Mutations in a minibinder against a Metastrongylidae BTB domain-containing protein

A glutamate on a loop, with an arginine immediately beside it, marks this site on a BTB domain-containing protein from Metastrongylidae. Nearby helices add nonpolar side chains, a histidine and aspartates. The binder was a 68-residue minibinder that presented two helices to this surface. Every structure here is a model, and every verdict on binding is a prediction drawn from one, not a measurement.

Target sequence: MAEISEHFLIEGKHRTFRIVAGGFTFYVIGHFLAEISSFFDAAFFGDFAEAREKVVTLQTDSAEDVAVFLEVVHPGERKKITERNCAIMMRYSDIWDISSLRTECTDYLHA

Starting binder: MSLKQIESILKKIKKLIKKQLKDLKKEVKKMSPEEAEEYTKEINRIVKDLRKLYKKYSKKYKKAKKKQ

Predicted complex (target, then binder):
């Protein structure tokens, strides 16, 4: 059972946008995620209710997978691509359109 | 992306799948039945995702080879 870091579970001065997944609420830097991801750009700053509420709900993703994603890409506690997370991180790079994450995953697969 | 690069990725994915299944067999011997069941589900999910990734790059390889 993976332990989820408390860093993202507590709102911070700049982590005021929320991702809800698997019964957990993750506090993130909305502008950062929007800069790297067209999905989060549309969700946090588009013309949807999510932008007004500063929240995105991920209905099919586990809290553990989302926590790993944030640890890999989000400023703060940075972690690396591993044999256990590379496939799900590649999937997230595709569905959330994050080219920097896609590059990290392909670099790992080439190593 | 070159054919050589795609082949390297396919080989790596196969190695990762092999390693996950080998480590699973080793680790479940150290666990209670309940822990082993949960761990097996986690590893099977990871392997499923790796197999999907293998299919994706296999398709890329076949497309790239036809254009050669």
């Amino acid at each position: 059972m993976a332990e989820i870091s408390e860093h993202f579970l507590i709102e911070g001065k700049h982590r005021t946008f929320r991702i809800v997944a698997g019964g957990f609420t993750f506090y993130v830097i909305g502008h950062f995620l929007a800069e790297i991801s067209s999905f989060f750009d549309a969700a946090f700053f588009g013309d949807f209710a999510e932008a007004r509420e500063k929240v995105v709900t991920l209905q099919t993703d586990s809290a553990e997978d989302v926590a790993v994603f944030l640890e890999v890409v989000h400023p703060g506690e940075r972690k690396k691509i591993t044999e256990r997370n590379c496939a799900i991180m590649m999937r997230y790079s595709d569905i959330w359109d994050i080219s920097s994450l896609r590059t990290e995953c392909t670099d790992y697969l080439h190593a | 992306m070159s054919l050589k690069q795609i082949e390297s990725i396919l080989k790596k994915i196969k190695k990762l799948i092999k390693k996950q299944l080998k480590d699973l067999k080793k680790e479940v011997k150290k666990m209670s039945p309940e822990e082993a069941e949960e761990y097996t589900k986690e590893i099977n999910r990871i392997v499923k995702d790796l197999r999907k990734l293998y299919k994706k790059y296999s398709k890329k390889y076949k497309k790239a080879k036809k254009k050669q």

At the start, the binder's first helix ran from the target's His110 and Leu109 to its Glu83, while the second lay along Arg84, Ala87, Met90 and Asp94. Mutations are always in the binder. Asp65 and all residues from 83 upward belong to the target, and each Met1 is identified by chain.

1. Asp23→Thr + Ile43→Ala + Lys56→Pro ranked lower than the starting design. The variant could not be placed reliably on the target. Lys56 had formed a salt bridge with Asp94, and proline both removes that charge and disrupts helices. It was a likelier culprit than the changes at Asp23, near Glu83, or Ile43, which only grazed Arg84.

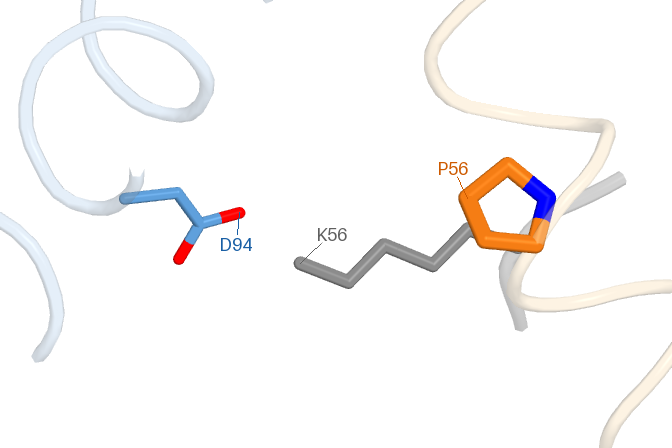
Lys56→Pro is shown near Asp94, with the old side chain gray, the new one orange and target residues blue. In every panel, a dashed line is a polar contact in that particular model; the text goes by what most predictions agree on, which may be fewer bonds.

2. Ser8→Gln + Gln20→Lys ranked far below the starting design, with no dependable binding position. Ser8 had only brushed His110, and Gln20 had lain at the edge of Glu83 and Arg84. Lysine may have been repelled by the arginine, but such slight contacts explain little of so large a loss.

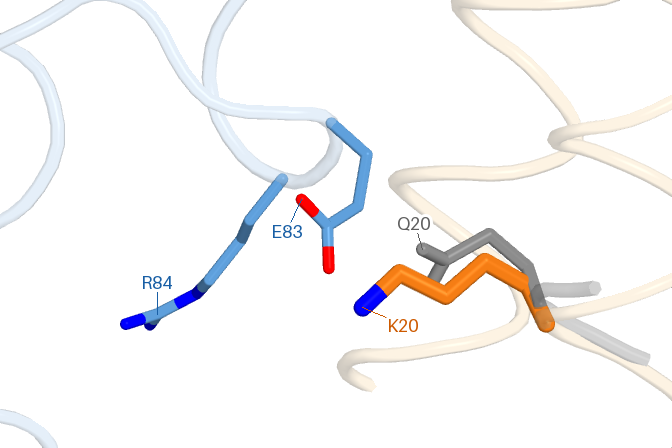
Gln20→Lys is shown beside Glu83 and Arg84.

3. With Met1→Gln + Leu16→Glu + Lys19→Glu, the modelled interaction became much weaker and its geometry uncertain. The binder's Met1 had hardly reached His110, but Leu16 and Lys19 had both rested against Glu83, the lysine forming a salt bridge. Surrounding that carboxylate with more acids probably turned attraction into repulsion.

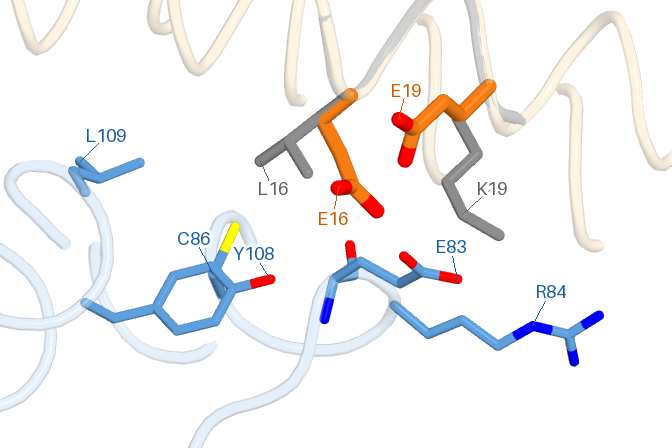
Leu16→Glu + Lys19→Glu is overlaid on the earlier pose, with Glu83, Arg84 and Leu109.

4. Ile9→Met + Asp23→Arg + Leu53→Gln was predicted to be very harmful, and no clear arrangement emerged. Arginine might have suited Glu83 better than aspartate did, but both helices had a nonpolar contact altered at once. Ile9 had fitted against Leu109 and His110, while Leu53 had covered Ala87 and Met90, a poor setting for a polar amide.

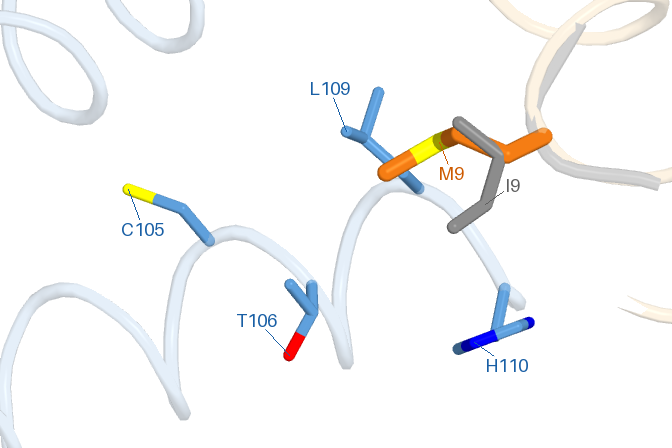
Ile9→Met is overlaid on the earlier pose, with Thr106, Leu109 and His110.

5. The modelled interface deteriorated sharply with Ile9→Asn + Glu42→Trp, leaving the binder's position unresolved. Asparagine put a polar group where isoleucine had met Leu109, and tryptophan could not reproduce Glu42's salt bridge with Arg84. Either change could have contributed.

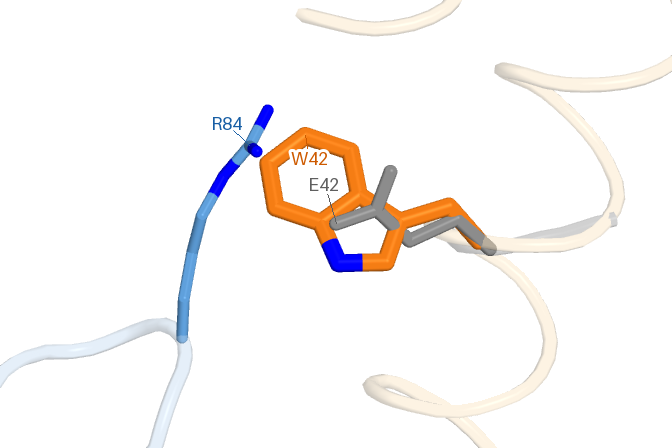
Glu42→Trp is overlaid on the earlier pose, beside Arg84.

6. Gln5→Glu + Arg45→Lys ranked higher than the starting design and became the best design so far. Glu5 lay against His110 as the glutamine had. Arg45 had made no lasting contact, whereas Lys45 formed a salt bridge with Asp65, although Glu42 lost its own with Arg84. The new pairing plausibly helped, but an acid beside the histidine may also have contributed.

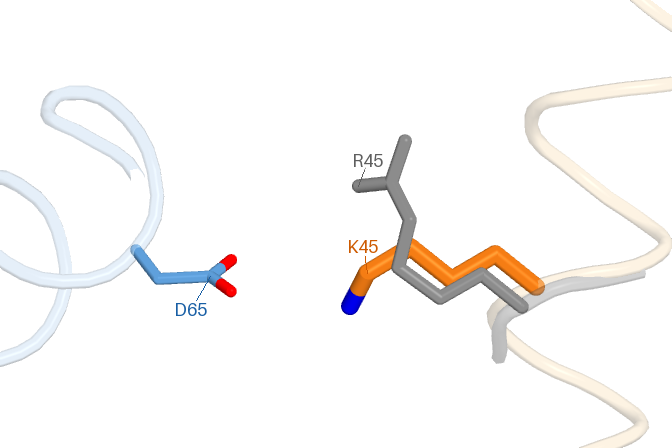
Arg45→Lys is shown with Asp65.

7. Ile9→Tyr + Ile46→Val + Leu50→Lys ranked far below the best design so far and gave no trustworthy model of the complex. Tyrosine may have been too bulky for the space by Leu109 and His110. Valine shortened the side chain that had leaned on Arg84, and lysine brought charge to a nonpolar contact with Ala87.

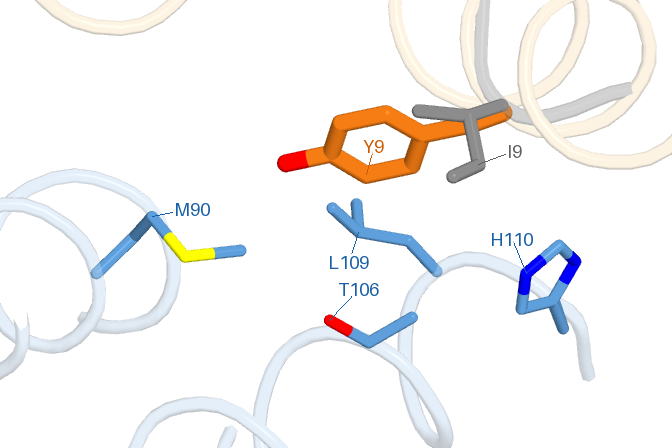
Ile9→Tyr is overlaid on the earlier pose, with Met90, Leu109 and His110.

8. After Glu5→His + Gln20→Glu, the modelled interaction was much weaker, and the binder found no settled position. In the best design so far, Gln20 hydrogen-bonded to Glu83. Glutamate has nearly the same shape but lacks the amide donor and would be expected to repel that partner. The residue facing His110 changed too, so the cause was not isolated.

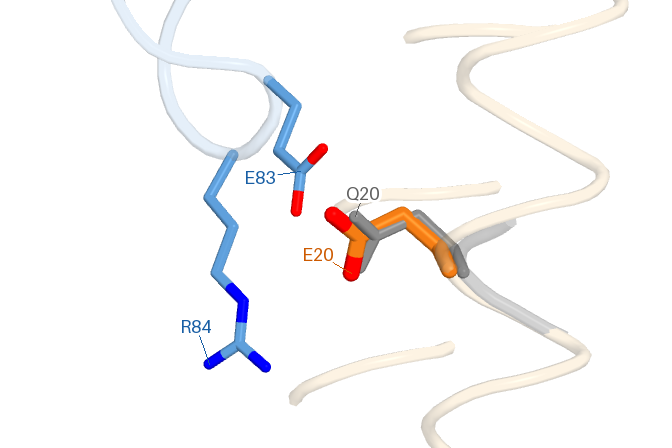
Gln20→Glu is overlaid on the earlier pose, with Glu83 and Arg84.

9. Ile9→Thr + Lys12→Gln + Asp49→Ser caused a steep fall in rank, with no reliable placement. Ile9 and Lys12 had shared Leu109, and the lysine had also hydrogen-bonded to the Ala111 backbone. Shorter replacements with less hydrocarbon probably covered this patch poorly. Asp49 had only skimmed Ala87.

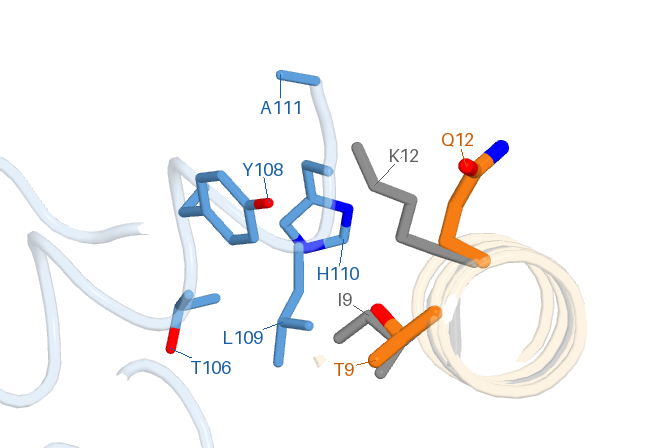
Lys12→Gln + Ile9→Thr is overlaid on the earlier pose, with Leu109, His110 and Ala111.

10. For Glu5→Trp + Glu42→Gly + Ile43→Val, the prediction was serious harm and an ill-defined complex. Tryptophan may have crowded His110, where Glu5 had rested. Glu42 and Ile43 had only fringe contacts, with the target's Met1 and Arg84 respectively, but glycine could have destabilised the second helix.

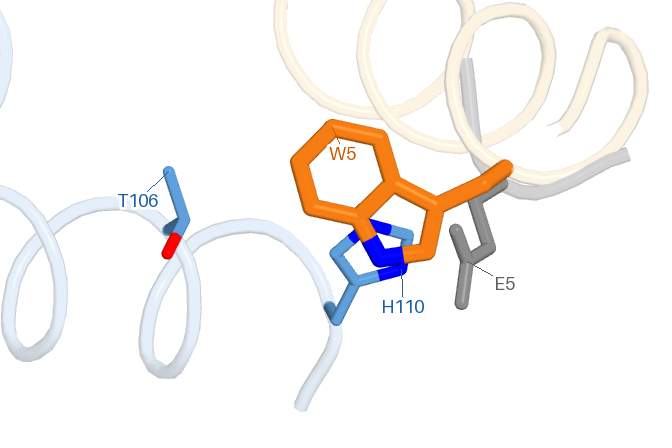
Glu5→Trp is shown with Thr106 and His110.

11. Gln20→Leu + Asp23→Glu improved the modelled interface, and both mutations were carried forward. Leu20 exchanged a hydrogen bond for nonpolar contact with Glu83, while Lys19 lost its close packing there. Glu23 remained near the like charge of Glu83, although its extra length may have allowed a better placement. Both residues also favor helices more than those they replaced, which may have mattered.

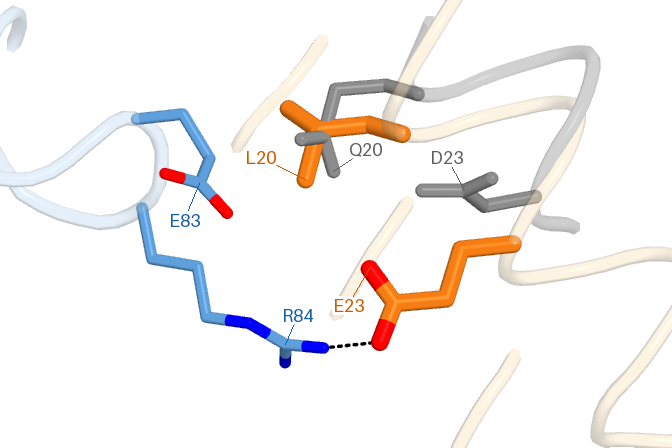
Gln20→Leu + Asp23→Glu is shown with Glu83 and Arg84.

12. Glu7→Lys + Leu16→Ile + Leu50→Asn strengthened the modelled interaction and became the best design so far. Position 7 stayed clear of the target, and Ile16 kept leucine's contact with Glu83. Asn50 gave up firm contact with Ala87, only brushing it and Glu83. Elsewhere, Glu42 settled against the target's Met1 and Leu20 eased away from Glu83. These shifts did not clearly explain the gain.

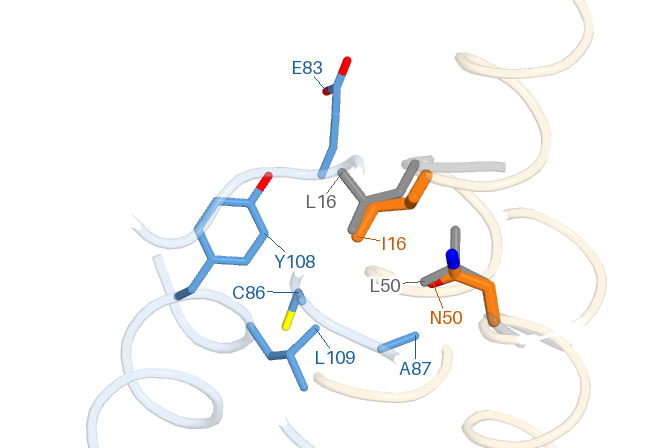
Leu16→Ile + Leu50→Asn is shown with Glu83, Ala87 and Leu109.

13. Glu5→Ala + Lys19→Glu + Lys45→Glu ranked much lower. Ala5 scarcely reached His110, and the charge reversals removed the salt bridges to Glu83 and Asp65, with neither new glutamate finding a partner. Glu42 also left the target's Met1. The result was consistent with acids being unwelcome opposite those carboxylates.

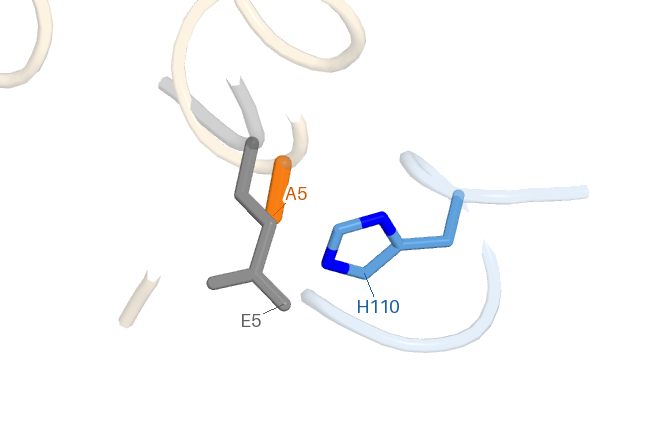
Glu5→Ala is shown with His110.

14. Tyr39→Phe + Lys52→Glu was predicted to be harmless, but offered no gain and was not kept. Without the hydroxyl, Phe39 lost the hydrogen bond to Arg84 and only grazed it. Position 52 had no lasting target contact in either form, and Glu42 moved off the target's Met1. Both lost contacts therefore appeared dispensable.

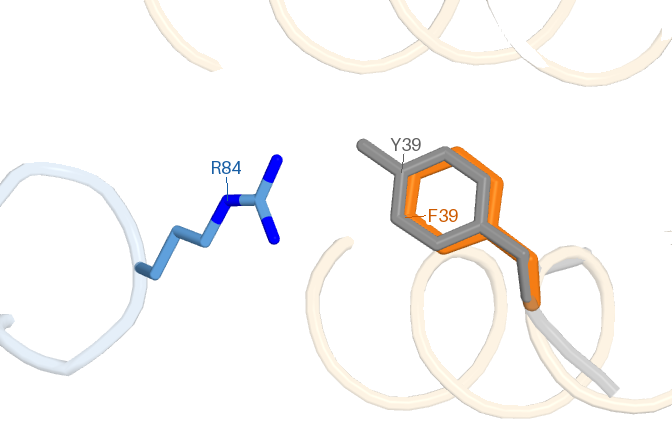
Tyr39→Phe is shown with Arg84.

15. With Ile9→Leu + Asp49→Lys, the modelled interface deteriorated badly. Leu9 kept Leu109 but lost His110, suggesting that side-chain shape mattered as well as hydrophobicity. Lys49, unlike the aspartate, lay firmly against Ile88 and paired with Asp65. However, Lys45 lost its bridge to that same residue, so the pairing was merely transferred. Glu42's contact with the target's Met1 also disappeared.

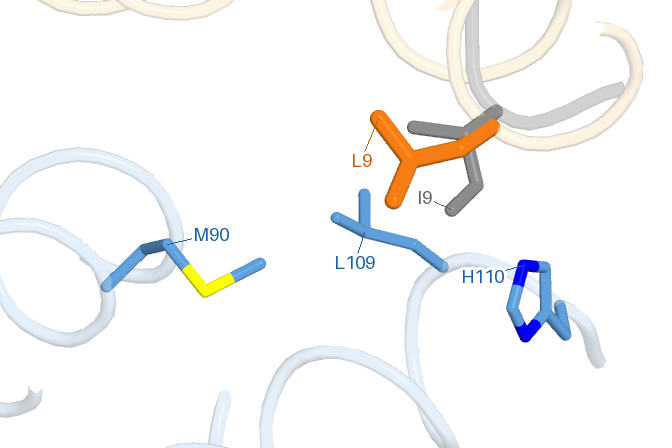
Ile9→Leu is shown with Met90, Leu109 and His110.

16. Lys12→Trp + Lys19→Tyr made the modelled interaction far weaker, and no convincing complex formed. Lys12 had laid its chain along Tyr108 and Leu109 while hydrogen-bonding to the Ala111 backbone, a combination that a rigid indole would struggle to match. Tyrosine removed the salt bridge to Glu83 and added bulk beside it.

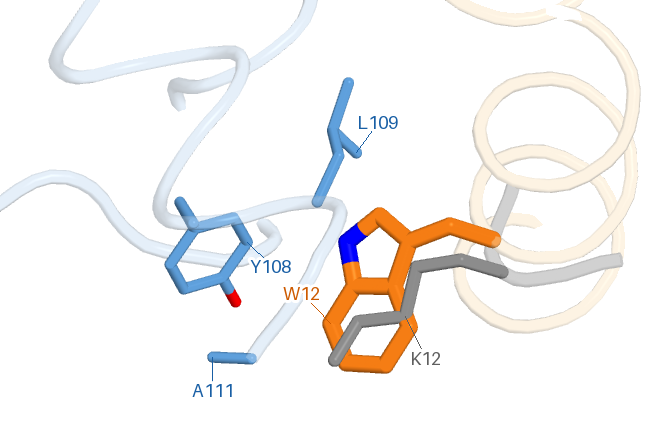
Lys12→Trp is shown with Tyr108, Leu109 and Ala111.

17. Lys19→Ser + Lys66→Ala left the ranking essentially unchanged, and neither mutation was adopted. Ser19 replaced the salt bridge with a hydrogen bond to Glu83, while position 66 remained away from the target. Glu42 switched from the target's Met1 to a salt bridge with Arg84. Positive charge at 19 thus seemed optional when a small donor took its place.

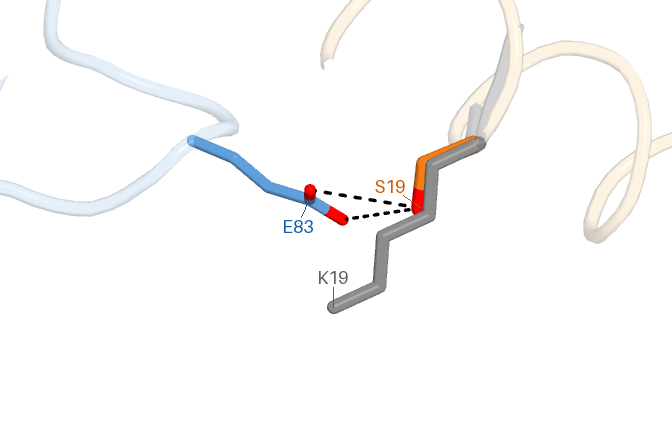
Lys19→Ser is shown with Glu83.

18. Lys55→Ala + Lys60→Leu ranked about level with the best design so far, which stayed in place. Neither position engaged the target before or after, and both replacements suit a helix. Glu42 again lost touch with the target's Met1, at no evident cost.

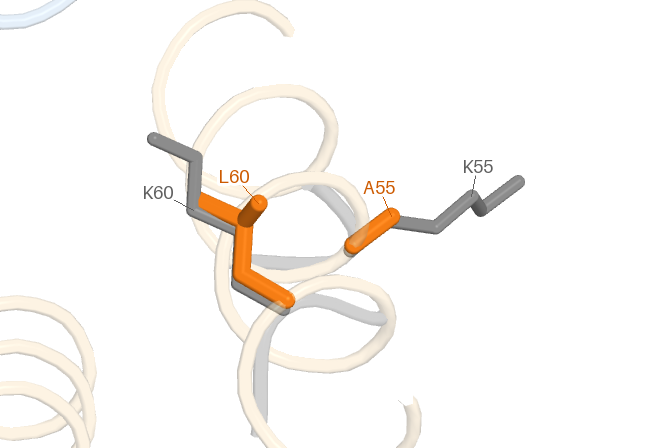
Lys55→Ala + Lys60→Leu is shown, with no target residue close enough to be drawn.

19. Leu20→Gln + Lys45→Phe was predicted to be strongly harmful. Gln20 turned leucine's faint contacts into a hydrogen bond with the Glu83 backbone, but Phe45 lost the Asp65 salt bridge and found no other partner. Glu42 traded the target's Met1 for Arg84, and Tyr39 lost its hydrogen bond. Losing Lys45 was a plausible cause, although the return to glutamine also undid part of an earlier successful pair.

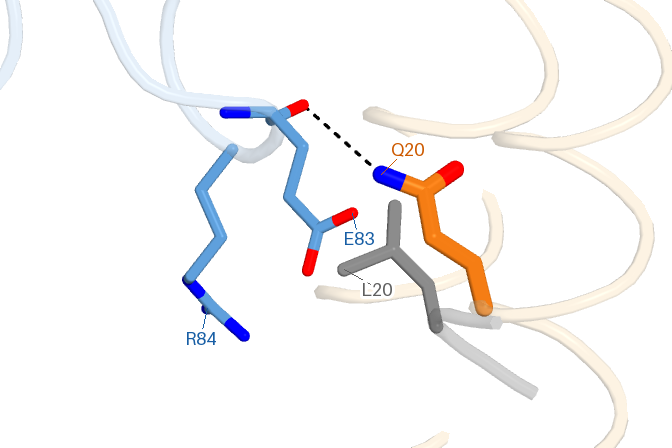
Leu20→Gln is shown with Glu83 and Arg84.

The best design overall came from trial 12 and carried Gln5→Glu + Glu7→Lys + Leu16→Ile + Gln20→Leu + Asp23→Glu + Arg45→Lys + Leu50→Asn. It ranked far above the start, with a confidently predicted interface in which Glu23 also formed a salt bridge with Arg84.

Final binder: MSLKEIKSILKKIKKIIKKLLKELKKEVKKMSPEEAEEYTKEINKIVKDNRKLYKKYSKKYKKAKKKQ

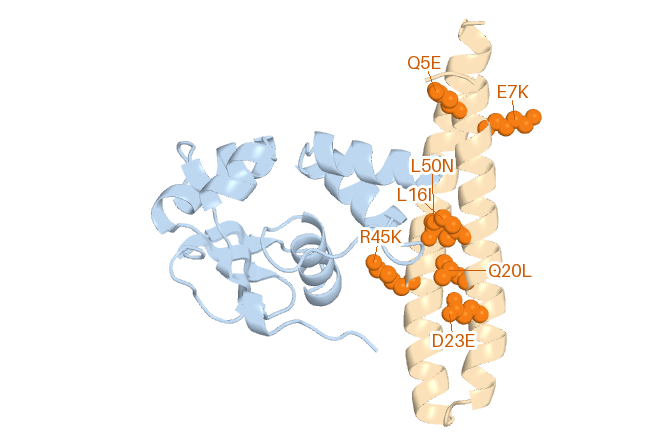
The final complex is shown with the target pale blue, the binder pale orange and side chains that differ from the start as orange spheres.

Because mutations always came in groups, preferences at single positions remain inferences. On the first helix, the predictions favored Ile9 against Leu109 and His110, since every variant that replaced it ranked much lower, even the one with leucine. Beside it they favored Glu5 at His110 and a long, flexible Lys12 reaching the Ala111 backbone. Around Glu83, they favored nonpolar residues at 16 and 20, and a donor such as lysine or serine at 19.

On the second helix, they favored Lys45 opposite Asp65. The best design also retained Ile46 against Arg84, Leu53 over Ala87 and Met90, and Lys56 paired with Asp94. The Tyr39 hydroxyl and binder positions 52, 55, 60 and 66 appeared tolerant of change. The predictions argued against acids at 16, 19, 20 or 45, although glutamate was accommodated at 23, within reach of Arg84. They also discouraged aromatic replacements at 5, 9, 12, 19, 42 or 45, and proline or glycine within the second helix.